Designing a helical minibinder against NEURL4

This site on human Neuralized-like protein 4 (NEURL4) poses a mixed chemical problem. Built largely from loops and strands, it sets aromatic and aliphatic side chains among hydroxyls, charges and backbone groups. A partner has to cover the greasy parts while compensating any polar group it strips of water.

The target sequence is: TLEFLENHGKNILLSNGNRTATRVASYNQGIVVINQPLVPQLLVQVRIDFLNRQWTSSLVLGVITCAPERLNFPASACALKRAAWLLRGRGVFHNGLKICEKFGPNLDTCPEGTILGLRLDSSGGLHLHVNGVDQGVAVPDVPQPCHALVDLYGQCEQVTIVNP

The starting binder, 83 residues long, is: SKEDLAKKLIELYKKALELVEKGASEEEIRKLLEEVVKIAEELGDEYLIDFAKLALEEFEDGDLDLLRYYIELALIYAEDLLE

Predicted structure:
Amino acid sequence: TLEFLENHGKNILLSNGNRTATRVASYNQGIVVINQPLVPQLLVQVRIDFLNRQWTSSLVLGVITCAPERLNFPASACALKRAAWLLRGRGVFHNGLKICEKFGPNLDTCPEGTILGLRLDSSGGLHLHVNGVDQGVAVPDVPQPCHALVDLYGQCEQVTIVNP
Amino acid sequence: SKEDLAKKLIELYKKALELVEKGASEEEIRKLLEEVVKIAEELGDEYLIDFAKLALEEFEDGDLDLLRYYIELALIYAEDLLE
Repeated sequence: TLEFLENHGKNILLSNGNRTATRVASYNQGIVVINQPLVPQLLVQVRIDFLNRQWTSSLVLGVITCAPERLNFPASACALKRAAWLLRGRGVFHNGLKICEKFGPNLDTCPEGTILGLRLDSSGGLHLHVNGVDQGVAVPDVPQPCHALVDLYGQCEQVTIVNP
Repeated sequence: SKEDLAKKLIELYKKALELVEKGASEEEIRKLLEEVVKIAEELGDEYLIDFAKLALEEFEDGDLDLLRYYIELALIYAEDLLE
């Protein structure tokens, strides 16, 4: 069963059998990681439950290849110093560097109710799904094993893992 | 202007790296990093604020490798904003 790991950002409260993550303070410290590594055929999906529009940026999605159980998380996913591939806004980032200027929809504008999905294809390509629609390959060759990561940043205050 | 503040922020970060490499006093480096936090807060960009505070925290913890890392991330981000 997919759940968020107990090791998470300091401002996160887990609920609903660890399938719901809520950022209960500030705008950051909201990193959560899915408890199982991505494998081909596994689609990890989260629904945006609650947004606070006072902030200008929103959630970050991505993957990390470090073992997540004992990782010390920085205040934001974009500050992870290695082994991370992230989708932020319309861009794709690896270890702080923008590697793709425009991919898929702008995550900063996704409304409440949007379902965002991540999966690996058989070649190790990372795909983004938006409301069930595959947006294509965001990252062509992600090392395995890797775990899906959500940073409840800025506007995004609550997400829930949902089944496909 | 926000552009002027961002340019000042970049200038201060570059000076901080120079001071660290030269082994300048902790007080001089701390004062400079505190000014960076103030400018980042005035700009109001959440990522600039995060990077500035992380840099100061790693400096206070004595982790100069992480200090350099966060400064370099902040420079990349700030320079991208000016483009």

All structures and binding outcomes here are computed predictions, and none comes from an assay. Each round makes changes to the baseline, meaning the best binder so far. The starting design has no reliable placement on the target.

The first round changes Asp50 to Tyr in helix 3 and Leu73 to His in helix 4, and affinity is expected to stay just as poor. Neither version docks convincingly, so there are no contacts to interpret. The starting design remains the baseline.

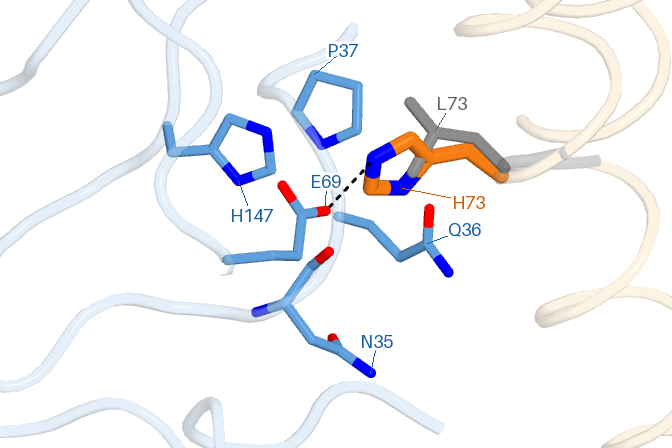
Leu73 to His, with the old binder laid onto the new pose, the old side chain gray, the new one orange, and target Asn35, Gln36, Pro37, Glu69 and His147 blue. Only one of the repeated predictions is pictured each time, with dashes for its possible hydrogen bonds; the discussion ignores those that don't recur across predictions.

Next come Phe51 to Tyr in helix 3, with Glu72 to Lys and Ile76 to Glu in helix 4, which together are expected to enhance affinity greatly. A credible pose appears, in which Tyr51 hydrogen-bonds to the target's Arg88. Glu76 only grazes target Lys98, and Lys72 has no steady partner. The added tyrosine hydroxyl is an attractive explanation, but this round cannot separate the changes. All three are kept.

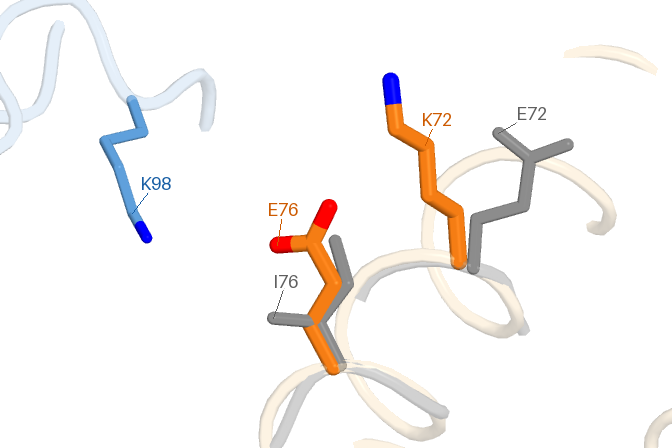
Ile76 to Glu and Glu72 to Lys, with target Lys98 and the old binder superposed on the new pose.

Changing Asp50 to Phe, Glu58 to Asp and Tyr69 to Phe is expected to reduce affinity sharply, and the pose becomes uncertain. In the baseline, Asp50 hydrogen-bonds to target Tyr27, Ser76 and Tyr153, while Glu58, further along helix 3, forms a salt bridge with target Lys81. Tyr69 reaches from helix 4 to bond with the target backbone at Gly96 and Lys98. Phenylalanine side chains cannot replace these hydrogen bonds, which probably contributes. The baseline stands.

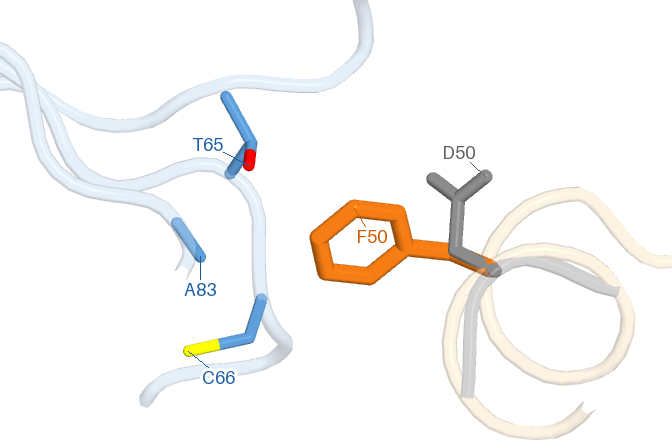
Asp50 to Phe, with target Thr65, Cys66 and Ala83 and the old binder superposed on the new pose.

The following round combines Gly44 to Leu, Glu46 to Leu, Asp50 to Trp and Leu73 to Ala, and a large reduction in affinity is expected. Again no dependable pose survives. Beforehand, loop residue Gly44 and Leu73 only brush the target, whereas Glu46 and Asp50 are closely engaged. A bulky indole in place of the hydrogen-bonded Asp50 is a plausible cause, though not an isolated one. None of the changes is kept.

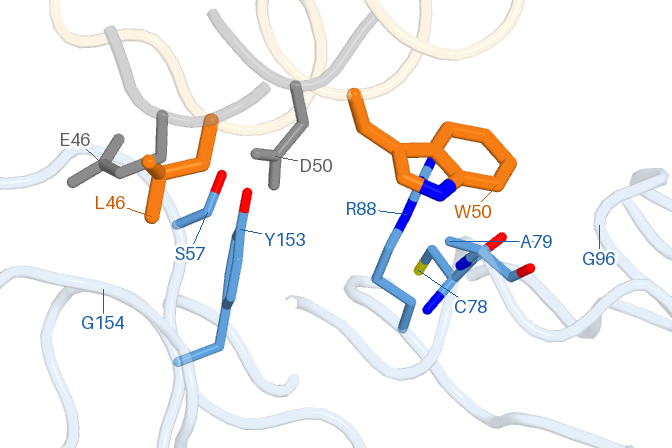
Glu46 to Leu and Asp50 to Trp, with target residues including Ser57, Cys78, Arg88 and Tyr153.

Another round combines Glu46 to Leu, Asp61 to Arg, Leu66 to Asp, Glu76 to Gln and Glu83 to Asp, and a large enhancement in affinity is expected. Leu46, in helix 3, lies against target Tyr27, Trp55 and Tyr153, as the glutamate did. It gives up side-chain hydrogen bonds to target Thr56, but its backbone bonds to that residue and to Tyr153. Leucine may suit these rings because it has no charge to desolvate.

In helix 4, Asp66 turns a packing contact with target Lys81 into a salt bridge, while the binder's Glu58 loses its own bridge to that lysine. Gln76 skims target Lys98, and Arg61 and Asp83 make no lasting contact. Positions 46 and 66 look the likeliest contributors, and all five changes enter the baseline.

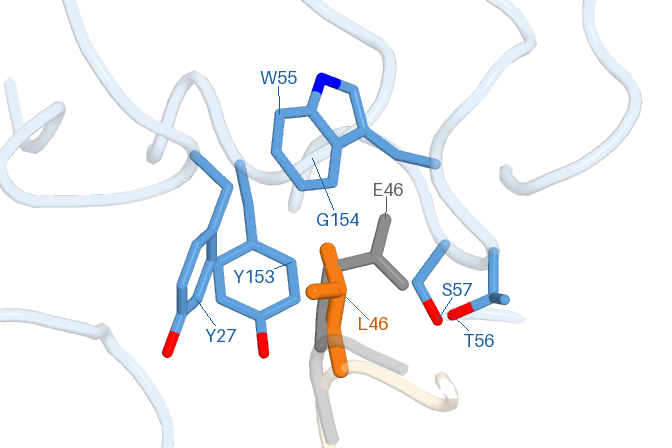
Glu46 to Leu among target Tyr27, Trp55, Thr56, Ser57, Tyr153 and Gly154.

Tyr51 to Ile, made alone, is expected to reduce affinity greatly. The tyrosine rests on target Cys78 and hydrogen-bonds to Arg88, whereas isoleucine scarcely reaches the cysteine and has no hydroxyl. Hydrogen bonds from Leu46 to target Thr56 and from Asp50 to target Ser76 also go, although others form. Tyrosine's reach and polar tip seem to help seat helix 3, and it stays.

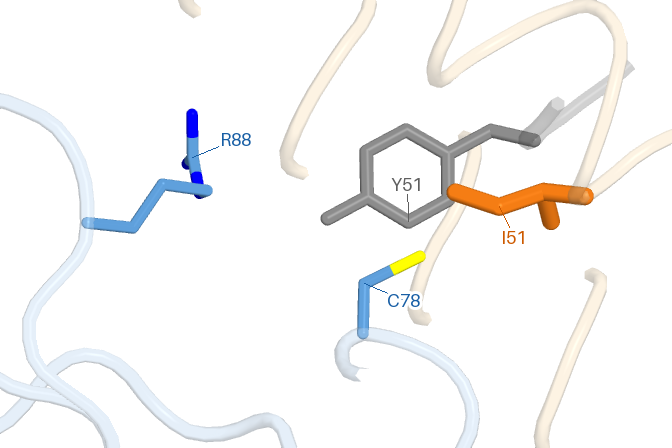
Tyr51 to Ile beside target Cys78 and Arg88.

With Leu43 to Thr, in helix 2, predicted affinity is essentially unchanged. Neither side chain engages the target, and a new contact between binder Tyr70 and target Lys81 brings no evident benefit. The change is dropped.

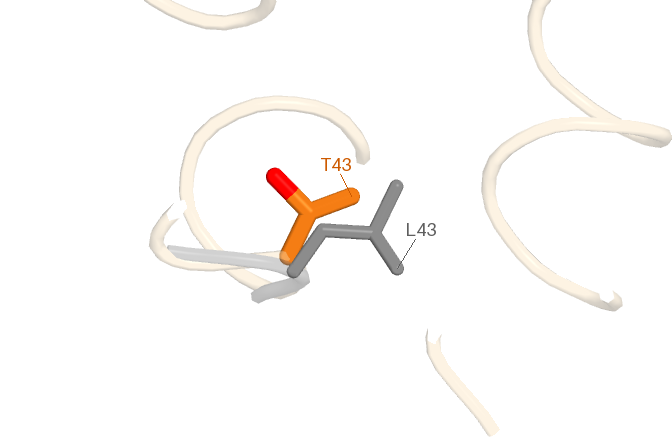
Leu43 to Thr, with no target residue near enough to draw.

Leu54 to Ile, Asp80 to Glu and Asp83 to Glu are together expected to reduce affinity slightly. Leu54 sits against target Ala79 from helix 3, and isoleucine, branching closer to the backbone, hardly meets it, which may explain the loss. Position 80, in helix 4, keeps both its salt bridge to target Lys98 and its proximity to the like-charged target Glu101. Terminal residue 83 remains free, and the baseline holds.

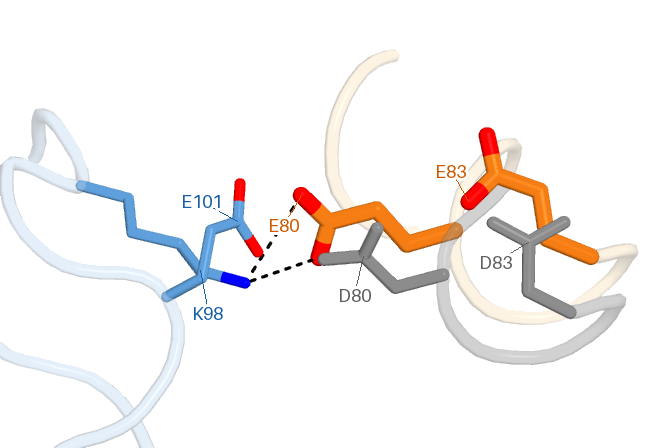
Asp80 to Glu and Asp83 to Glu, with target Lys98 and Glu101.

Back in helix 2, Glu42 to Lys with Leu43 to Ser is expected to enhance affinity slightly. Neither position has a steady target contact before or after. The binder's Asp66 and Tyr70 gain packing against target Lys81, but the contacts offer no direct explanation. Both changes carry forward.

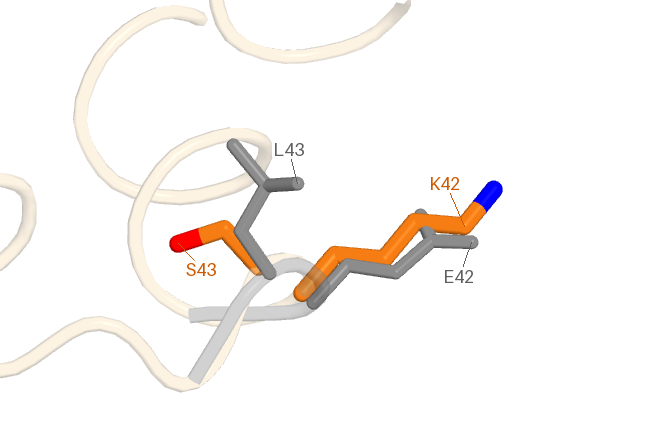
Glu42 to Lys and Leu43 to Ser, with no target residue within drawing range.

Tyr69 to Glu and Leu73 to His leave expected affinity about level. Tyr69 lies against target Lys81 and bonds to the target backbone at Asn95, while glutamate only brushes the lysine. Leu73 covers target Gly96 and Leu97, while histidine keeps the glycine contact and adds a hydrogen bond to its backbone. Gain and loss may cancel, or both positions may be tolerant. Neither change is adopted.

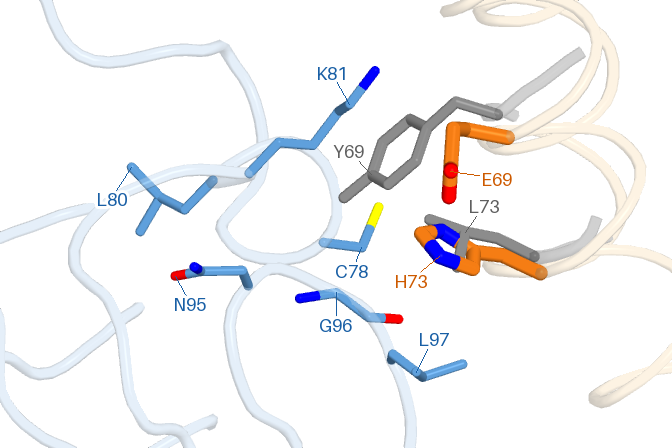
Tyr69 to Glu and Leu73 to His, with target residues including Lys81, Asn95, Gly96 and Leu97.

Pairing Val36 to Ile with Asp80 to Glu is expected to reduce affinity. Position 36, in helix 2, stays off the target, and position 80 keeps its charged neighbours. Elsewhere, binder Leu54 and Tyr70 lose their packing with target Ala79, as does Asp66 with target Lys81. The larger isoleucine might shift the helices, but that is conjecture. The pair is discarded.

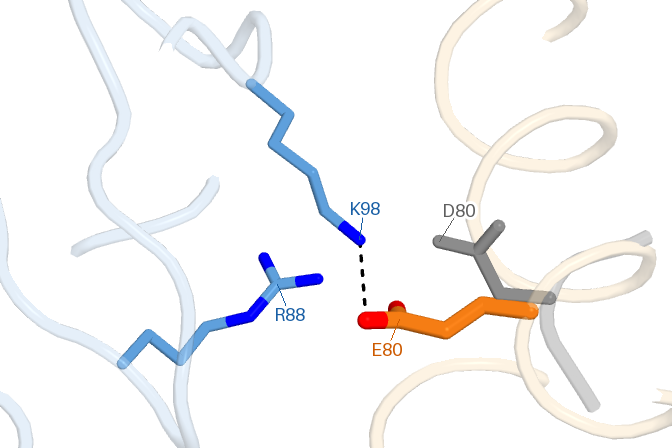
Asp80 to Glu, with target Arg88 and Lys98.

Asp80 to Glu by itself has no appreciable effect on predicted affinity. Either acid bridges to target Lys98 while lying near Glu101. The same Asp66 and Tyr70 contacts disappear, but Leu54 keeps its hold on target Ala79. This points to Ile36, alone or in combination, as the previous round's liability. Asp80 stays.

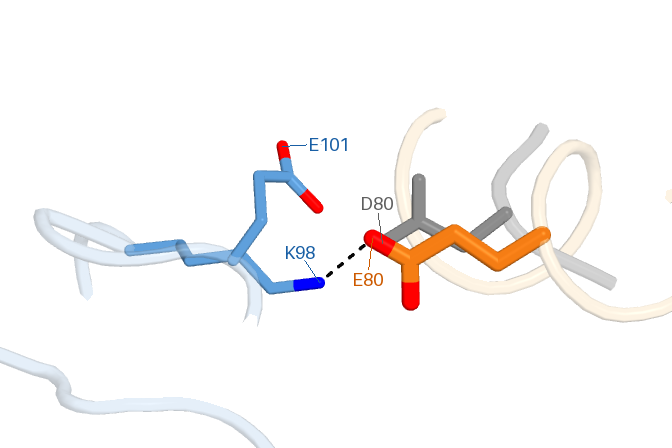
Asp80 to Glu beside target Lys98 and Glu101.

When Glu79 to Lys accompanies Asp80 to Glu, affinity is expected to remain much the same. The charge reversal in helix 4 falls at a position with no steady target partner, and Glu80 behaves as before. Binder Glu58 regains its bridge to target Lys81, and Tyr69 gains packing while Asp66 and Tyr70 lose some, apparently to no net effect. The baseline is retained.

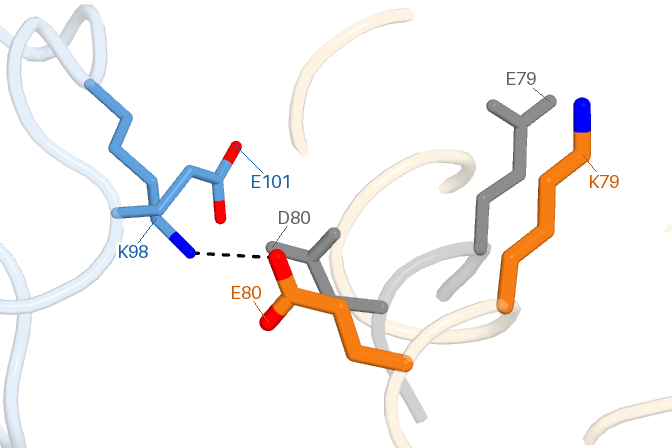
Glu79 to Lys and Asp80 to Glu, with target Lys98 and Glu101.

Gln76 to Leu with Asp83 to Glu is expected to enhance affinity a little. In this baseline, Gln76 hydrogen-bonds to the target backbone at Lys98, and leucine trades that for a glancing contact with target Leu97. Residue 83 stays unengaged. Binder Asp50 gains packing with target Cys78, while Asp66 and Tyr70 lose theirs with target Lys81. These exchanges do not clearly explain the gain, but both changes are kept.

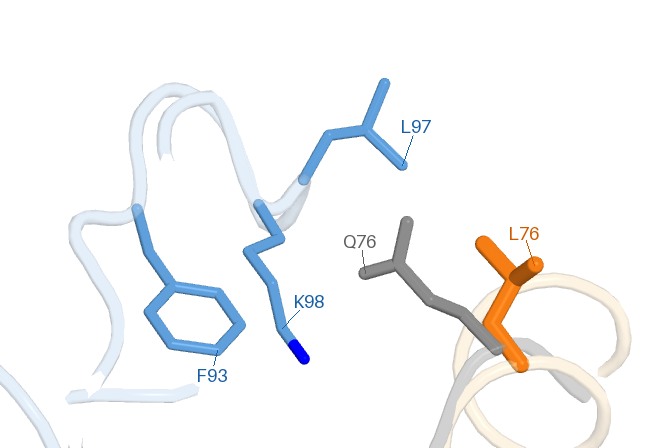
Gln76 to Leu, with target Phe93, Leu97 and Lys98.

That design is the best overall, with a confidently modelled interface and far higher expected affinity than the start. It carries Lys42, Ser43, Leu46, Tyr51, Arg61, Asp66, Lys72 and Leu76, with position 83 back at its original glutamate.

Its sequence is: SKEDLAKKLIELYKKALELVEKGASEEEIRKLLEEVVKIAEKSGDLYLIDYAKLALEEFERGDLDDLRYYIKLALLYAEDLLE

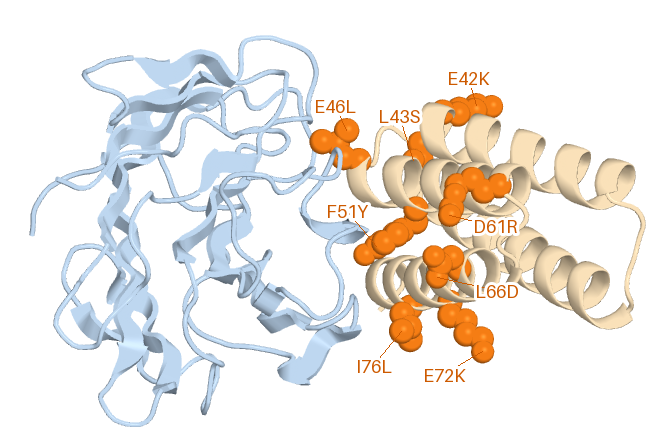
The whole final complex, with the target pale blue, the binder pale orange and side chains that differ from the start as orange spheres.

The predictions favor a binder that presents helices 3 and 4 to this site. On helix 3, they favor leucine at 46 against the target's aromatic cluster, and tyrosine at 47, never varied here, against target Ser57, Cys78, Arg88 and Tyr153. Aspartate at 50 meets the target's hydroxyls, and leucine at 54 covers target Ala79. Tyrosine at 51, reaching target Arg88, has the clearest individual support.

On helix 4, the favored pattern has acids at 66 and 80 facing target Lys81 and Lys98, with either acid length serving at 80. Tyr69 and Leu73 add contact but can be replaced together by glutamate and histidine at little predicted cost. The predictions argue against isoleucine at 51 and, less firmly because other changes came with them, against large aromatics at 50 and isoleucine at 36 or 54.